# An antibody Fv against an FCP1 homology domain

The binder covers a surface of helices and loops, mixing exposed hydrophobic side chains with acidic and basic ones, on an FCP1 homology domain-containing protein from Candidatus Levybacteria. All structures and binding effects here are computed, not measured.

Target: MKLSSKKPIVLFDIDYTLFDTALFKQSGLSMHKIYAEVTQTLDGLNNFATLGIFSKGETQFQKTKLEKTGMAKFFKEENVHIFDNKDANLIKIIDKYKGLKIFIIDDKLEILYSAKMYMDQLFTIWVKRGWYAENQKAIPDFIPDAEVENLSDVVRIVKSNV

Starting Fv: VH: EVKLEESGGGLVQPGGSMKLSCVASGIEFRYSITSWVRQSPEKGLEWVAEIDTDYFGYATHYAASVKGRFTISRDDSKSSVYLQMNNLRPEDTGIYYCTTVSELLPNGEYWGQGTSLTVSS VL: DIVLTQSPASLAVSLGQRATISCRASESVIFRGATLLNWFQQRPGQPPKLLIYAASNLASGVPARFSGSGSGTDFSLNIHPMEEDDTAMYFCQQTRSYPRTFGGGTKLEIK

Co-folded model of the target and the binder:
Amino acid sequence: MKLSSKKPIVLFDIDYTLFDTALFKQSGLSMHKIYAEVTQTLDGLNNFATLGIFSKGETQFQKTKLEKTGMAKFFKEENVHIFDNKDANLIKIIDKYKGLKIFIIDDKLEILYSAKMYMDQLFTIWVKRGWYAENQKAIPDFIPDAEVENLSDVVRIVKSNV
Amino acid sequence: EVKLEESGGGLVQPGGSMKLSCVASGIEFRYSITSWVRQSPEKGLEWVAEIDTDYFGYATHYAASVKGRFTISRDDSKSSVYLQMNNLRPEDTGIYYCTTVSELLPNGEYWGQGTSLTVSS
Amino acid sequence: DIVLTQSPASLAVSLGQRATISCRASESVIFRGATLLNWFQQRPGQPPKLLIYAASNLASGVPARFSGSGSGTDFSLNIHPMEEDDTAMYFCQQTRSYPRTFGGGTKLEIK
């Protein structure tokens, strides 16, 4: 039986969210790895959600992370958004998916806050791992819609909040 | 062709100061982590200092033996990294290599030819 | 600081034979599932050149006669067959922790 609702869009950051950036740095930028639960998470979402990337960085540098880890196959190019200035492009990317249920998954609270302030009905998921989780300051009066230590619960969270 | 060219070495008395420079060509330097490594007959290869990319906030790291005396810095617009060395000691004597790593480099890591520093009275 | 101890300090190997150089770390060099132990070759009058990264991966352009192996704290660099151009100093390096550290080196020459 097929449900007739529009598919949600799930936008992932790359670094510290899908890609093990701590390992990448400590290895002298030689080891390209994803976290252990990432493939299962992307597989579990792929049948009922559109998967996208919203990442800060230089396009080729960040695309290499997707290619060398085998993640690129999960994301259609039209849903891969890489910008030197992620904040300056946030509204444009959210507006591209206007009319869909939008999930944004990121380790940085500032991006999640800005997204929520622009569009209150989108769903923010904070991934509490990596450098920013340990070192960034809390944003007063902002609580992400969900907080996770890794992506293991993301399929359940997305299904429960469409 | 990737090239790293160190300069600024020479003879200096104990307690003196010296600034080393390294200029990179043939790479996208702003995406490279850059380090200084020194070599002497007595201590072999010794990592000295490292400066991360803009992406990692230009974070710096130092060997304990040089912390507080040496300062690593970079200027991405000039594809350059520097090592300011103050209060030099005889044990700082050696060949100083500039090294880079980047996912965009063909072999993953490059070293310059080195510049010689001698700290002696 | 992670101390890397290489053995032997000097090794002479006949052309065509196997050279084995050992590196022992004072503590594990595993970081997030990867073994952050590298090998460098330094020919006379030249800077070091990366041969092996993450214990067993060949750097670009390095011949297959070089191989690395080991786990946790005990590592080996193997060269087989030994060739004239392999006369050099060889160093292991760890990048698991700051400070990055090197082994004391092994001088390899033709017997």

Numbering is sequential along each chain. Binder residues are marked heavy or light, and all others belong to the target.

## Round 1: heavy L105H + light R32S

One would expect the heavy L105H + light R32S variant to bind more tightly than the starting design. Light R32 forms a salt bridge with D20 and lies against L23. Serine keeps the L23 contact and hydrogen-bonds to D20, while light A34 gains contact with M31. A small polar residue seems sufficient beside this aspartate. Heavy 105 makes no consistent target contact in either form, but its contribution cannot be separated. This variant becomes the current lead.

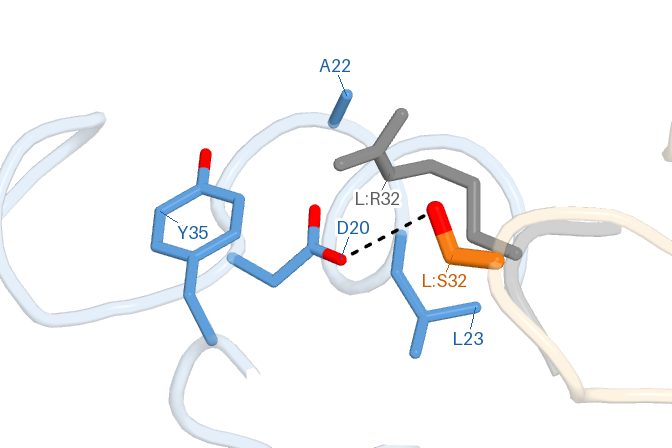
Light R32S near D20 and L23, with the old side chain gray, the new one orange and target residues blue. Dashes in these pictures mark polar contacts in a single prediction; the text goes by what most predictions agree on, which may be fewer bonds.

## Round 2: heavy Y31R + light S97D

With heavy Y31R + light S97D, predicted affinity stays about where it was. Arginine rests against E58 as tyrosine does, with no salt bridge despite the opposite charges. Light 97 only grazes Q26 in either form. Neither substitution is kept.

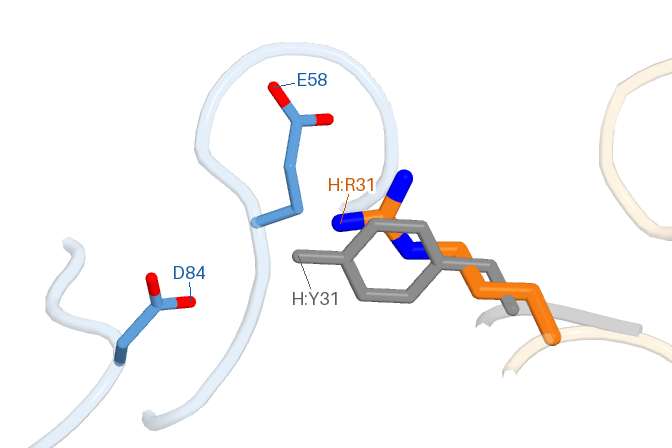
Heavy Y31R near E58 and D84.

## Round 3: heavy F56L + light R100I

With heavy F56L + light R100I in place, the modelled binder appears to match the current lead. Leucine preserves the contacts of heavy F56 with T21 and K25 and adds D15, suggesting that an aliphatic group can serve here. Isoleucine cannot make the hydrogen bond from light R100 to Q26, and heavy Y55 loses its hold on D15 and Y132. The lead stands.

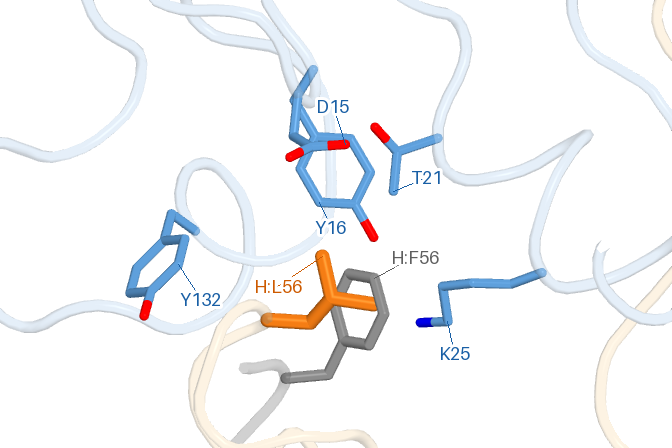
Heavy F56L near D15, T21 and K25.

## Round 4: light F31H + light T95N

With light F31H + light T95N, binding is expected to stay level with the current lead. Light F31 covers A22, L23 and Q26; histidine keeps L23, gives up A22 and hydrogen-bonds to Q26. Asparagine retains the bond from light 95 to the Q26 backbone, but the bond from its own backbone disappears. These trades may cancel, and the pair is dropped.

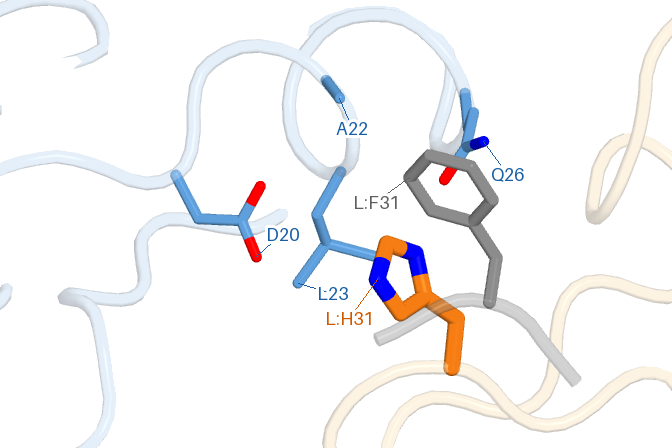
Light F31H near A22, L23 and Q26.

## Round 5: heavy R30Q + light A54L

According to the prediction, heavy R30Q + light A54L makes the binder no better or worse at holding the target. Neutral glutamine loses the salt bridge from heavy R30 to D84. Leucine at light 54 settles against M31, which alanine only brushes. Added hydrophobic contact may offset the lost charge pair, or both may matter little. The lead is unchanged.

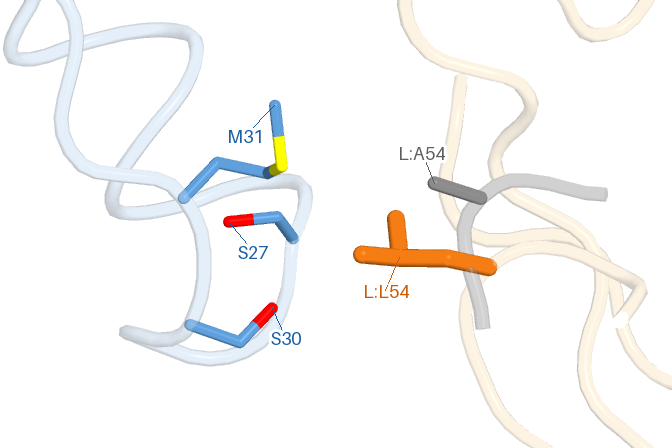
Light A54L near S30 and M31.

## Round 6: heavy G57D + light A34V

Heavy G57D + light A34V makes predicted binding stronger. Heavy G57 hardly reaches Y132, whereas aspartate supplies a side chain that hydrogen-bonds to it. Light V34 meets L23 and M31 as alanine does, with more nonpolar surface to offer them. Heavy I33 also gains K25, while light F31 loses Q26. Either substitution could account for the gain, and both enter the current lead.

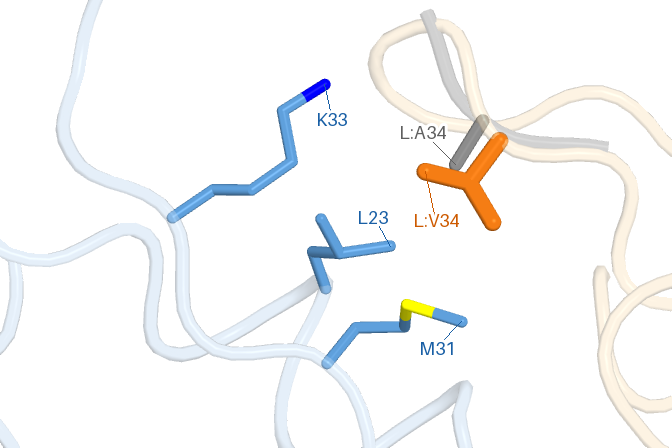
Light A34V near L23, M31 and K33.

## Round 7: light A54R + light R96Y

One would expect the light A54R + light R96Y variant to bind about as tightly as the current lead. Arginine at light 54 reaches M31 and hydrogen-bonds to S30, so this site accommodates a long side chain as well as leucine. Light 96 bonds to Q26 through its backbone, which plausibly explains why tyrosine is tolerated. Heavy Y55 moves from D15, Y16 and Y132 toward K56 and G57. The pair is not retained.

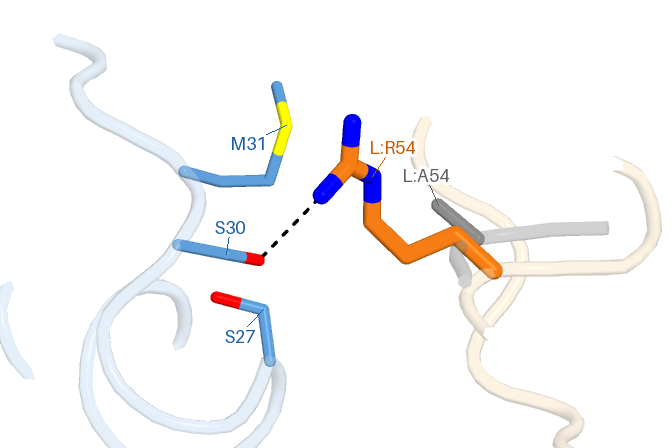
Light A54R near S30 and M31.

## Round 8: heavy D52N + light T95Y

With heavy D52N + light T95Y, computed affinity is roughly unchanged. Asparagine removes the salt bridge from heavy D52 to K25. The bulky tyrosine at light 95 lies against S27 and loses threonine's hydrogen bonds with Q26. The binder shifts on the target, and heavy Y31 gains a hydrogen bond to E58 and contact with Q60, which may compensate. The lead stays.

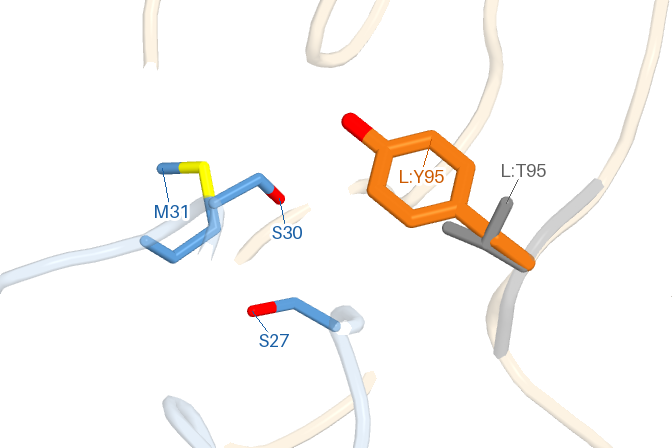
Light T95Y near S27, S30 and M31, with the old binder laid onto the new pose.

## Round 9: heavy V101A + heavy E103A

With heavy V101A + heavy E103A in place, the binder is predicted to underperform the current lead. In CDR-H3, heavy V101 covers G28 and L29, and heavy E103 lies against F24 and F61. The alanines keep only G28 and F24. Uncovering the hydrophobic L29 and F61 is a likely cause, though neither substitution is tested alone. Both are discarded.

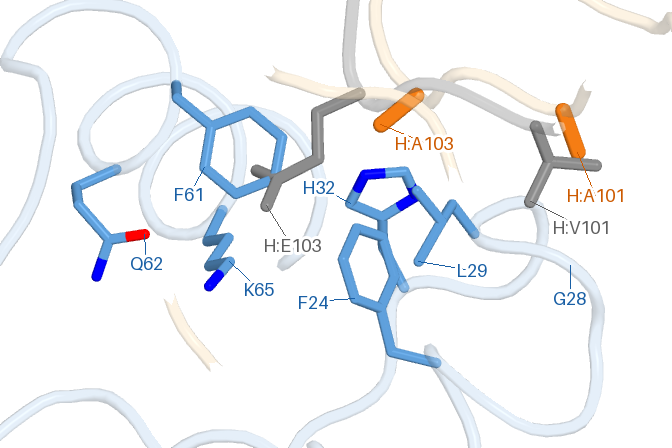
Heavy V101A + heavy E103A near F24, G28, L29 and F61.

## Round 10: heavy R30V + heavy Y55M

For heavy R30V + heavy Y55M, binding is expected to remain close to that of the current lead. Valine forfeits the D84 salt bridge. Heavy Y55 contacts D15, Y16 and K108 and hydrogen-bonds to D107 and Y132; methionine instead finds T21 and F24, suitable partners for a flexible nonpolar chain. Heavy D57 loses its bond to Y132, while heavy H61 gains one to K25. So much rearrangement for so little effect suggests an adaptable region. Neither substitution is kept.

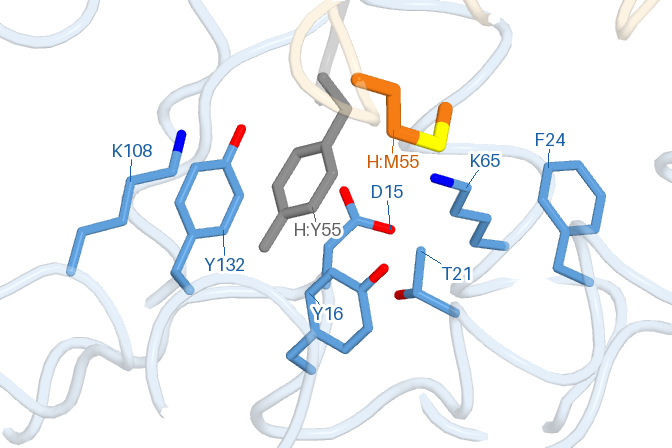
Heavy Y55M near D15, Y16, T21, F24 and Y132.

## Round 11: heavy L104E + light R100Y

According to the prediction, heavy L104E + light R100Y makes the binder better at holding the target. Light Y100 replaces arginine's hydrogen bond to Q26 with close packing. Since isoleucine here makes no lasting contact, the ring's reach may help. Heavy E104 largely gives up leucine's contact with F61, so contacts explain no benefit there. Heavy Y55 moves toward K56, G57 and E58, though a similar move in round 7 brings no gain. The pair joins the current lead, with the credit unresolved.

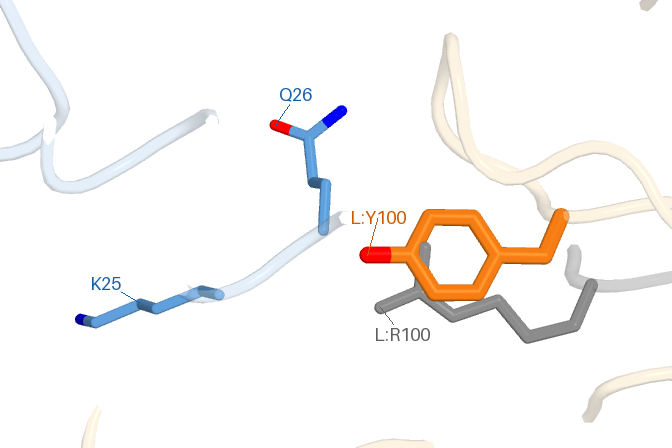
Light R100Y near K25 and Q26.

## Round 12: heavy I33L + light F31L

Heavy I33L + light F31L makes predicted binding little different. Heavy L33 keeps K25 but loses L29, and light L31 keeps L23 but loses A22. Both remain hydrophobic, and new contacts from light V34 to K33 and light Y98 to Q26 may make up the difference. The lead stands.

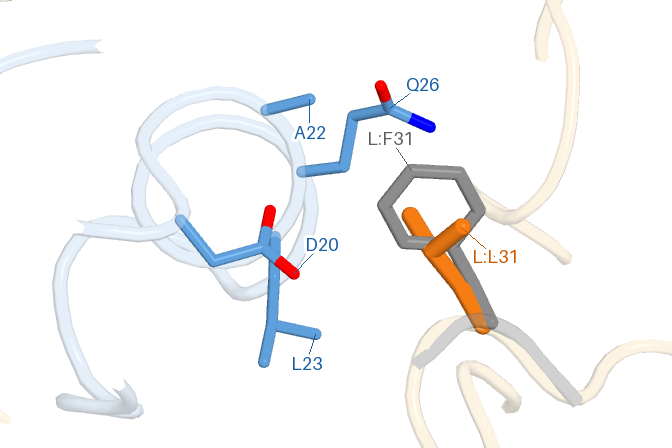
Light F31L near A22 and L23.

## Round 13: heavy Y55D + heavy E104D

One would expect the heavy Y55D + heavy E104D variant to bind much as the current lead does. Heavy Y55 now spans K56, G57 and E58 and hydrogen-bonds to D84; the short aspartate only skims K56, G57 and Y132. Heavy D104 keeps the negative charge and sits more firmly against F61. The ring appears dispensable in this pairing, which is not carried forward.

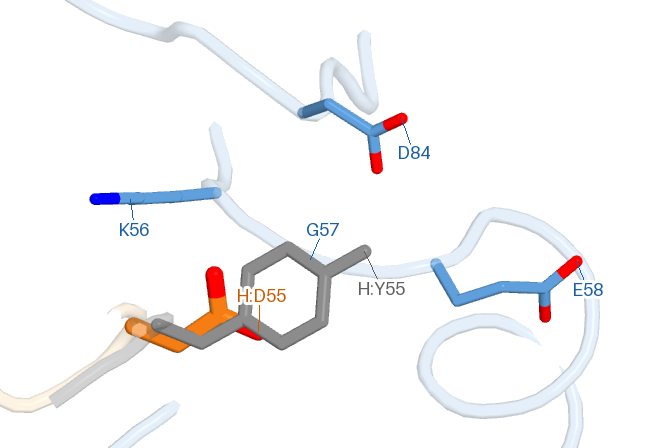
Heavy Y55D near K56, G57, E58 and D84.

## Round 14: heavy Y55H + light Y98S

With heavy Y55H + light Y98S, modelled affinity holds roughly steady. Histidine trades the D84 hydrogen bond for bonds to D15 and the K56 backbone, again suggesting that heavy 55 can find alternative partners. Light S98 loses tyrosine's glancing contact with Q26, and light Y100 also loses Q26. The lead is unchanged.

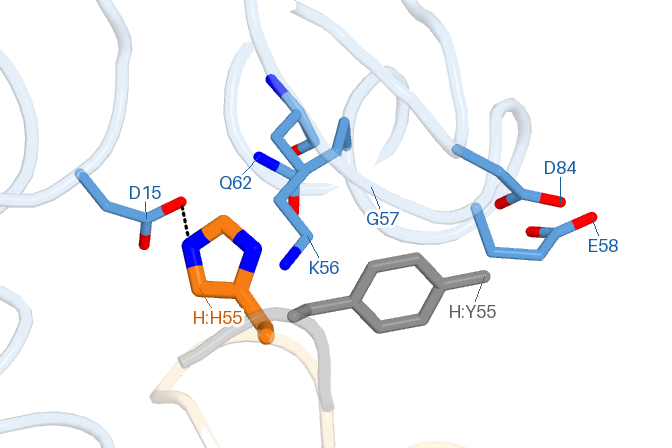
Heavy Y55H near D15, K56 and D84.

## The resulting design

The best design is the round 11 lead, carrying heavy G57D + L104E + L105H and light R32S + A34V + R100Y. It is predicted to bind far better than the start, with a confidently modelled interface.

Final Fv: VH: EVKLEESGGGLVQPGGSMKLSCVASGIEFRYSITSWVRQSPEKGLEWVAEIDTDYFDYATHYAASVKGRFTISRDDSKSSVYLQMNNLRPEDTGIYYCTTVSEEHPNGEYWGQGTSLTVSS VL: DIVLTQSPASLAVSLGQRATISCRASESVIFSGVTLLNWFQQRPGQPPKLLIYAASNLASGVPARFSGSGSGTDFSLNIHPMEEDDTAMYFCQQTRSYPYTFGGGTKLEIK

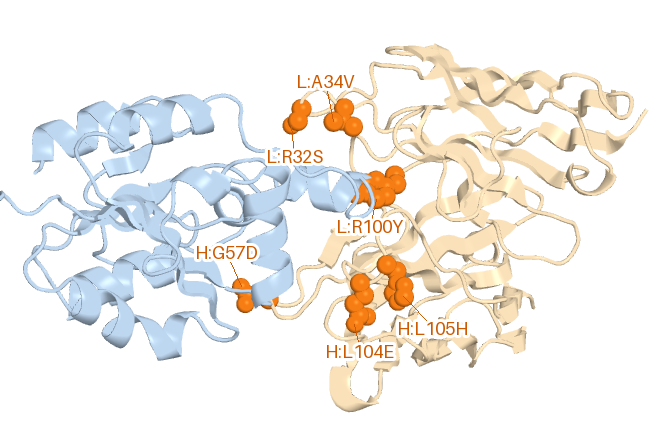
The final complex, with the target pale blue, the binder pale orange and side chains that differ from the start as orange spheres.

## What this target wants

The predictions favor covering the target's exposed hydrophobic residues. Heavy V101 and E103 provide the reach to meet L29, F24 and F61, while nonpolar light F31, V34 and L36 surround L23, with light V34 also meeting M31. Light T95 and the backbone of light 96 hydrogen-bond with Q26, against which an aromatic light 100 packs.

Around these, the favored design has a small polar light 32 beside D20 and acidic residues facing lysines: heavy D52 pairs with K25, and heavy D57 pairs with K56 and K108 while hydrogen-bonding to Y132. Every gain comes from paired substitutions, so individual preferences remain inferences.

Heavy 30, heavy 55 and light 54 accept varied chemistry, and extra contacts there should not be assumed to improve predicted binding. The clearest thing to avoid is shortening heavy 101 and 103 together.